The site considered here, on the bacterial RNA polymerase subunit sigma-24, poses a problem of mixed chemistry. Its helices present leucine, valine and methionine side chains alongside charged residues and backbone polar groups, so a binder must cover nonpolar surface without leaving buried polar atoms unpaired. The starting design is a helical minibinder of 80 residues.

Target sequence: MKLEELYERHGENLYRYLSFRLGSAEDAEDVLQEAFCRFARYALRWRLVRNSKAFVFRTARNEANRFLRRKLGRREGERMILSGAASGFAAAFVAPEEPSLAMLLSQIEKLPAEQKEIVFLKVFDGLTFKEIGSACGISANTAASRYRYGLAKLRQAVEGKR

Starting binder sequence: MEEEDEETKKLIEEAAKAMRPLARRVSPDSREDFLEILTDFLVNKFGLNDSQSSVLFKIAEEILKEFEEEEEEEEEEEEE

All structures and binding outcomes described here are computed rather than measured. Each variant is built from and compared with the parent, the best design up to that point. Substitutions are always in the binder, and target residues are identified as such.

## Variant 1

Ala18→Leu/Leu22→Ile/Arg25→Tyr/Phe34→Tyr is modeled first, and it appears to impair binding severely. In the parent, Ala18 and Leu22 of the first helix rest against target Leu101, Arg25 hydrogen-bonds to the backbone of target Val94, and Phe34 of the second helix sits among target Ile108, Val123, Leu151 and Leu154. The variant cannot be placed reliably. Altered shapes or a hydroxyl in that nonpolar pocket may be responsible.

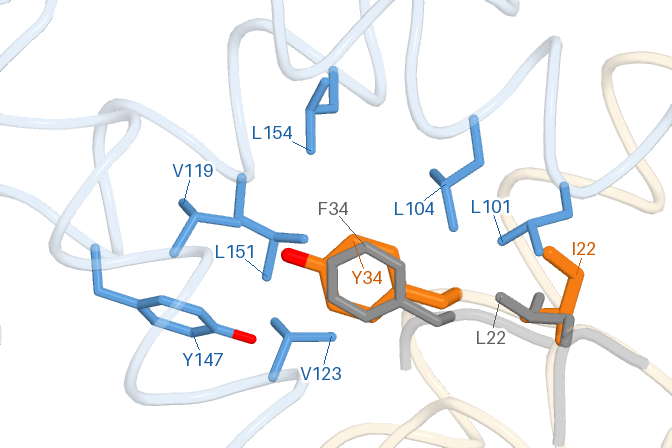
Phe34→Tyr and Leu22→Ile near target Leu101, Leu104, Val123 and Leu151, with old side chains gray, new ones orange and target residues blue. Only one of the repeated predictions is pictured each time, with dashes for its possible hydrogen bonds; the text follows the consensus of the predictions, so the two can differ.

## Variant 2

The predicted effect of Ser27→Val/Asn44→Phe on binding is strongly negative. Ser27, in the loop between the first two helices, hydrogen-bonds to the backbone of target Lys122 and Val123, as Asn44 does to that of target Val158. Neither new side chain can form such bonds, which may explain why no credible complex emerges.

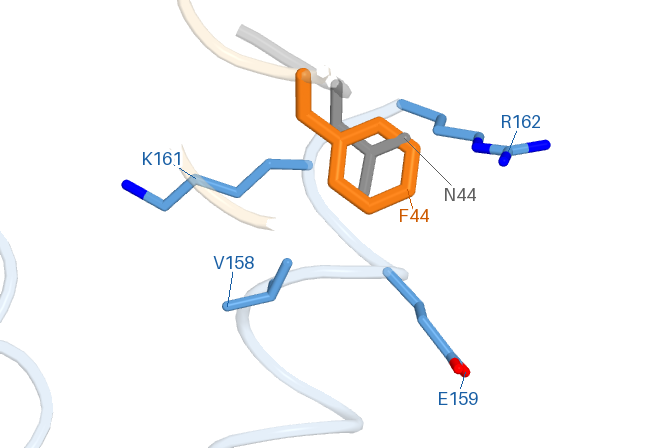
Asn44→Phe beside target Val158, Glu159, Lys161 and Arg162.

## Variant 3

Consider Ala18→Met/Phe46→His, which is expected to worsen binding greatly. Met18 keeps alanine's contact with target Leu101 but exchanges target Glu98 for Ser100, while position 46 remains peripheral. Arg25 loses its backbone hydrogen bond, and Phe34 trades target Ile108 for Leu104, suggesting that added bulk at position 18 may disturb how the binder sits.

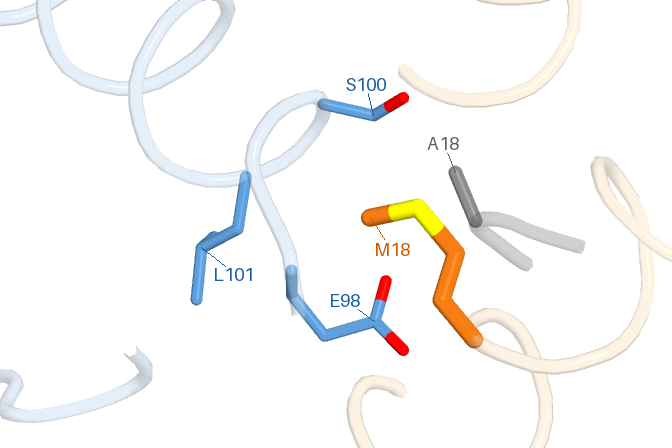
Ala18→Met beside target Glu98, Ser100 and Leu101.

## Variant 4

Pro21→Lys/Leu22→Ile/Ser30→Ala/Leu42→Gly greatly weakens the modeled interaction. Lys21 gains a salt bridge to target Glu98, and Ile22 and Ala30 retain their predecessors' contacts, but Arg25 and Lys45 lose their hydrogen bonds to the target. Gly42 gives up a marginal contact with target Ser100 and, being flexible, may destabilize the second helix.

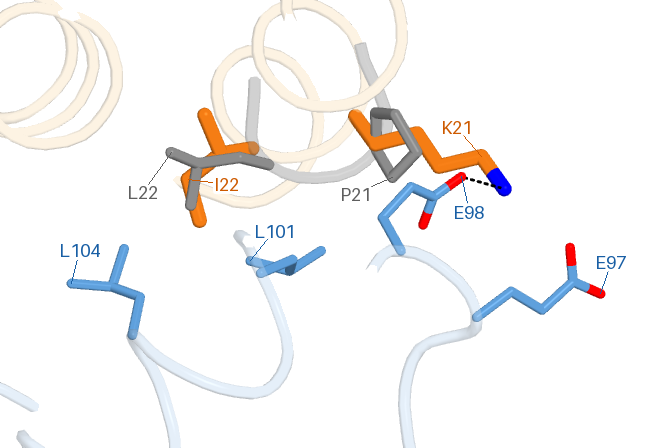
Leu22→Ile and Pro21→Lys near target Glu98, Leu101 and Leu104.

## Variant 5

With Pro21→Met/Asp40→Asn, binding is expected to increase relative to the parent. Whereas proline only grazes target Leu101, methionine lies against both that residue and target Glu98, and it should also suit a helix better. Position 40 stays at the fringe of target Val158, and the Arg25 and Lys45 hydrogen bonds disappear. Met21 is the likelier contributor, although its effect is not isolated. This variant becomes the parent.

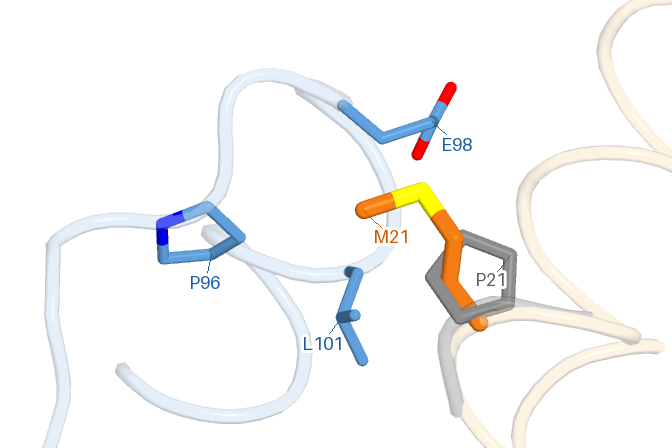
Pro21→Met beside target Pro96, Glu98 and Leu101.

## Variant 6

Against the new parent, Ser27→Pro/Lys45→Glu is predicted to bind far more weakly. No dependable complex forms to show whether position 45 still meets target Met103. Proline lacks both serine's hydroxyl and its backbone NH, so it plausibly breaks the loop's attachment to target Lys122 and Val123.

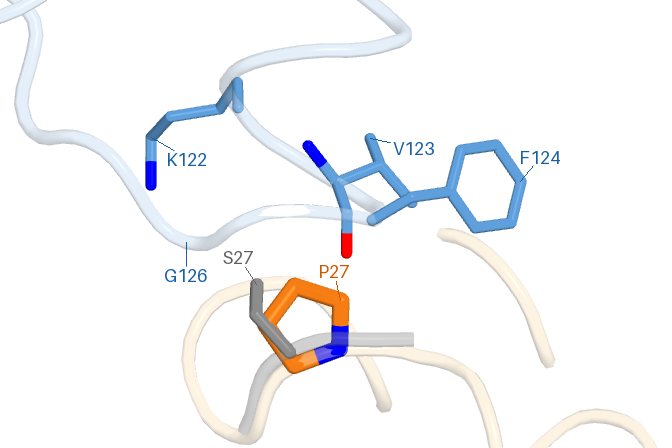
Ser27→Pro, superimposed on the parent's pose, near target Lys122, Val123 and Phe124.

## Variant 7

When Leu22→Asp/Ser27→Trp/Asp33→Arg/Phe34→Tyr is modeled, binding appears severely impaired. The binder's placement is uncertain, but the parent suggests several causes. Asp22 brings charge toward target Leu101 and Leu104, Trp27 removes the loop's hydroxyl, and Tyr34 adds polarity to the pocket. Arg33 replaces the salt-bridge partner of target Arg155 with a like charge.

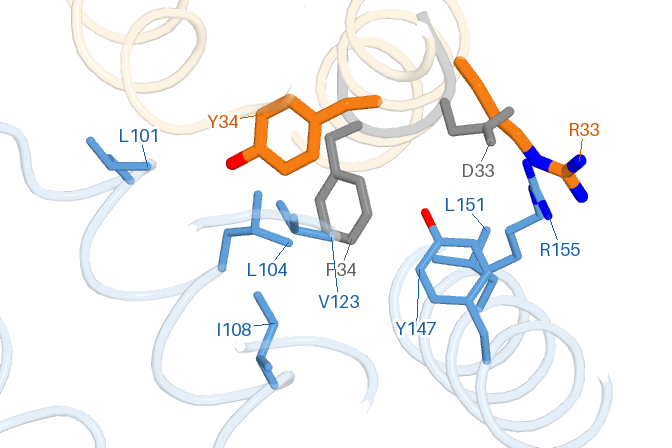
Phe34→Tyr and Asp33→Arg, superimposed on the parent's pose, near target Val123, Leu151 and Arg155.

## Variant 8

The computed effect of Ser54→Lys/Glu73→Ala on binding is essentially neutral. Both positions lie in the third helix and make no persistent target contact before or after substitution, which probably explains the tolerance. The parent is retained.

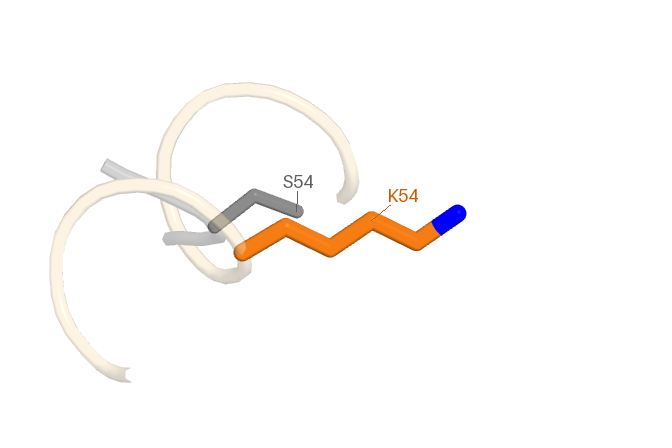
Ser54→Lys, with no target residue close enough to draw.

## Variant 9

Consider Glu14→Asp/Arg25→Gln/Lys45→Phe/Phe46→Ser, which sharply worsens predicted binding. Position 14, previously marginal, now holds a negative charge close to target Glu98. Residue 25 moves from target Leu101 to Phe93, Phe45 adds target Ser100 to its contact with Met103, and Ser46 scarcely reaches the interface. Despite gains elsewhere, Met21 loses target Glu98 and Ile37 loses target Val158. Repulsion and these lost contacts may both contribute.

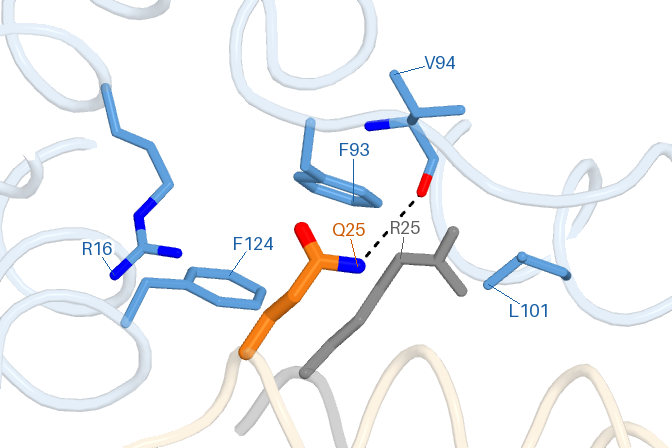
Arg25→Gln near target Phe93, Val94, Leu101 and Phe124.

## Variant 10

Asp33→Ser/Phe34→Met leaves the modeled interaction about as strong as before. Ser33 forfeits the salt bridge to target Arg155, and Met34 keeps only target Val123 among the ring's partners. The contacts do not explain why these losses cost so little, although methionine does preserve nonpolar character. The parent is unchanged.

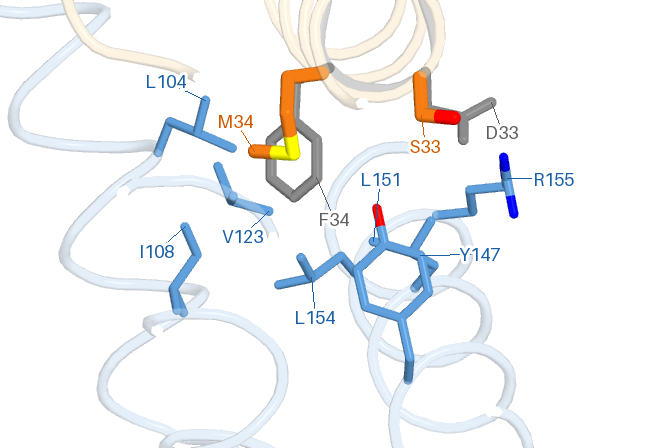
Phe34→Met and Asp33→Ser near target Val123, Leu151, Leu154 and Arg155.

## Variant 11

With Glu14→Gln/Phe34→Asp, binding is expected to fall far below that of the parent. No reliable arrangement is found. Since Glu14 only brushes target Glu98, the more probable cause is Asp34, whose carboxylate would have to shed water to enter the hydrocarbon pocket that phenylalanine occupies.

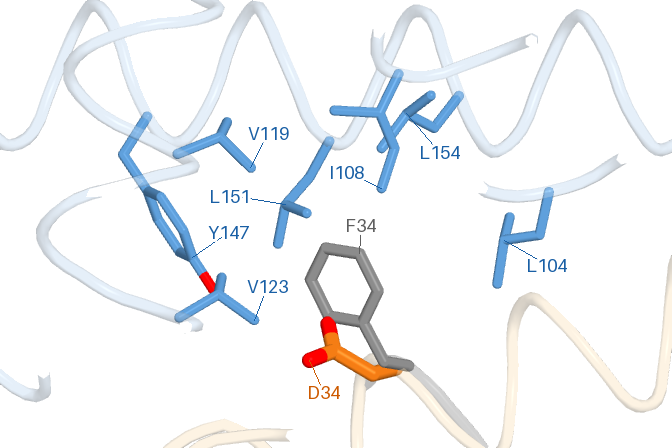
Phe34→Asp, superimposed on the parent's pose, among target Ile108, Val123, Leu151 and Leu154.

## Variant 12

Compared with the parent, Lys17→His/Ser27→Asp/Phe34→Gln/Ile37→Gly is predicted to bind much more weakly. Its position on the target is unresolved. Lys17 has no lasting contact to lose, but Asp27 may repel target backbone carbonyls, Gln34 brings an amide to the pocket, and Gly37 removes the side chain that lies against target Arg155 and Val158.

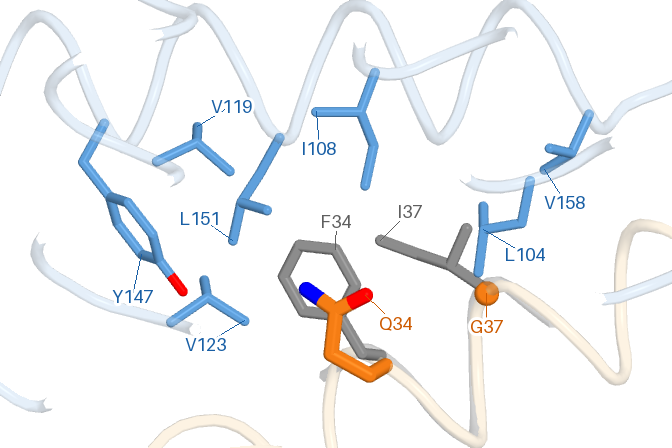
Phe34→Gln and Ile37→Gly, superimposed on the parent's pose, near target Val123, Leu151 and Val158.

## Variant 13

The predicted effect of Met21→Phe/Phe34→Tyr on binding is negative. Phe21 keeps target Leu101 but loses Glu98, while Tyr34 stays in the pocket and exchanges target Ile108 for Tyr147. Leu38 also parts from target Ser100. Either a rigid ring at position 21 or the cost of burying a hydroxyl could account for the decline.

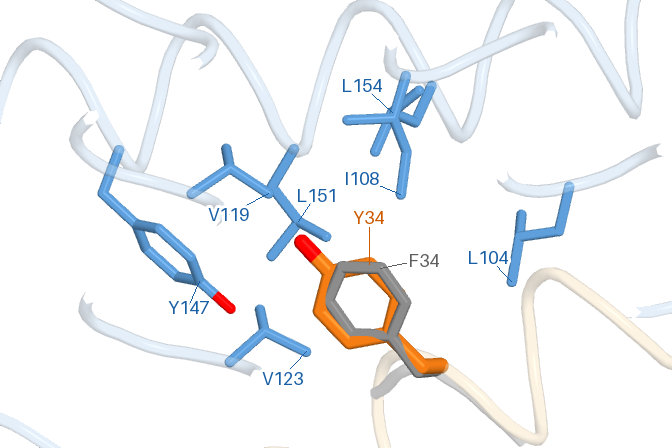
Phe34→Tyr among target Ile108, Val123, Tyr147 and Leu151.

## Variant 14

Consider Glu14→Met/Phe34→Met/Phe41→Leu/Glu80→Gln, which improves computed binding. Leu41, in the second helix, retains target Met103 and Val158 and adds Leu104, perhaps fitting better than the flat ring. Met14 remains peripheral but removes a negative charge near target Glu98. Met34 again keeps only target Val123, and terminal residue 80 makes no sustained contact. No single substitution can be credited, and all four pass into the new parent.

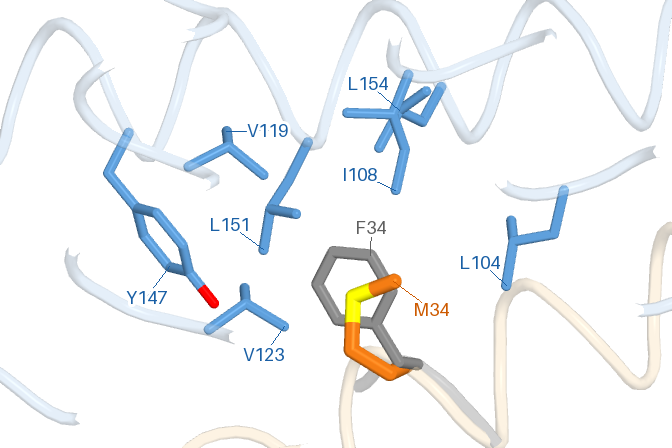
Phe34→Met near target Leu104, Ile108, Val123 and Leu151.

## Variant 15

Arg25→His/Lys45→Glu leaves the predicted strength of the interaction essentially unaltered. Residue 25 shifts from target Leu101 to Phe93. Residue 45 still meets target Met103 despite the charge reversal, suggesting that this contact relies on the side chain's methylene groups. Neither substitution is carried forward.

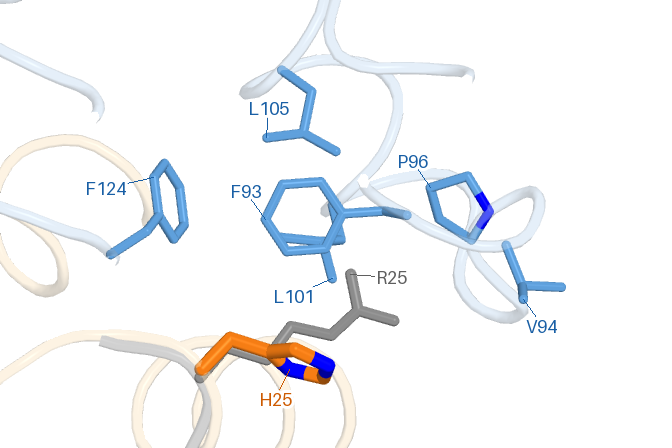
Arg25→His near target Phe93, Val94 and Leu101.

## Variant 16

With Arg25→Tyr/Ile37→Phe/Leu42→Thr/Asn44→Leu, binding is expected to decrease steeply. The binder shifts as residue 37 leaves target Leu154, Arg155 and Val158 for Ile108, Val119, Val123 and Leu151. Residue 44 moves from target Arg162 to Arg155, while Tyr25 and Thr42 make only glancing contacts. Met14 and Lys17 gain partners, but Ala18, Met21 and Leu22 lose some of theirs. The larger Phe37 may draw the binder out of register by entering the pocket beside residue 34.

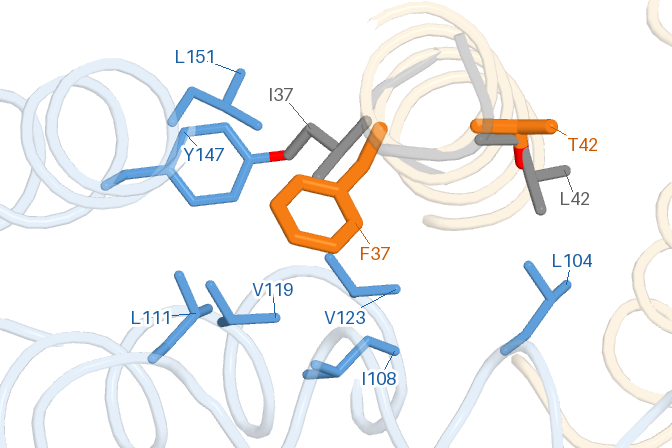
Ile37→Phe and Leu42→Thr, with the parent superimposed on the new pose, near target Leu104, Ile108, Val123 and Leu151.

## The resulting design

The best design overall is variant 14, which carries Glu14→Met/Pro21→Met/Phe34→Met/Asp40→Asn/Phe41→Leu/Glu80→Gln relative to the start. It is predicted to bind better than the starting design, and its interface is modeled with confidence.

Final binder sequence: MEEEDEETKKLIEMAAKAMRMLARRVSPDSREDMLEILTNLLVNKFGLNDSQSSVLFKIAEEILKEFEEEEEEEEEEEEQ

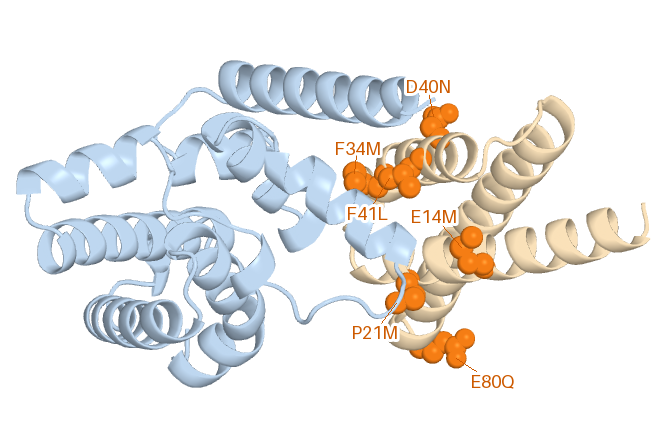
The final complex, with the target pale blue, the binder pale orange and side chains that differ from the start as orange spheres.

The predictions favor a largely aliphatic face with polar anchors, although combined substitutions make each positional preference an inference. On the first helix, small Ala18, flexible Met21 and nonpolar Leu22 cover target Glu98, Leu101 and Leu104. In the loop, Val26 meets target Val123 and Phe124, while Ser27 hydrogen-bonds to the target backbone, as does nearby Ser30. On the second helix, the models favor methionine or phenylalanine at 34, isoleucine at 37 and a hydrophobe such as leucine at 41. Asp33 and Glu36 pair with target Arg155, though the Asp33 bridge appears dispensable.

The same predictions argue against replacing Ser27, placing polar or charged groups at 34, enlarging Ala18, or using glycine or phenylalanine at 37. Positions 25 and 45 tolerate some change, as do the sampled positions on the third helix.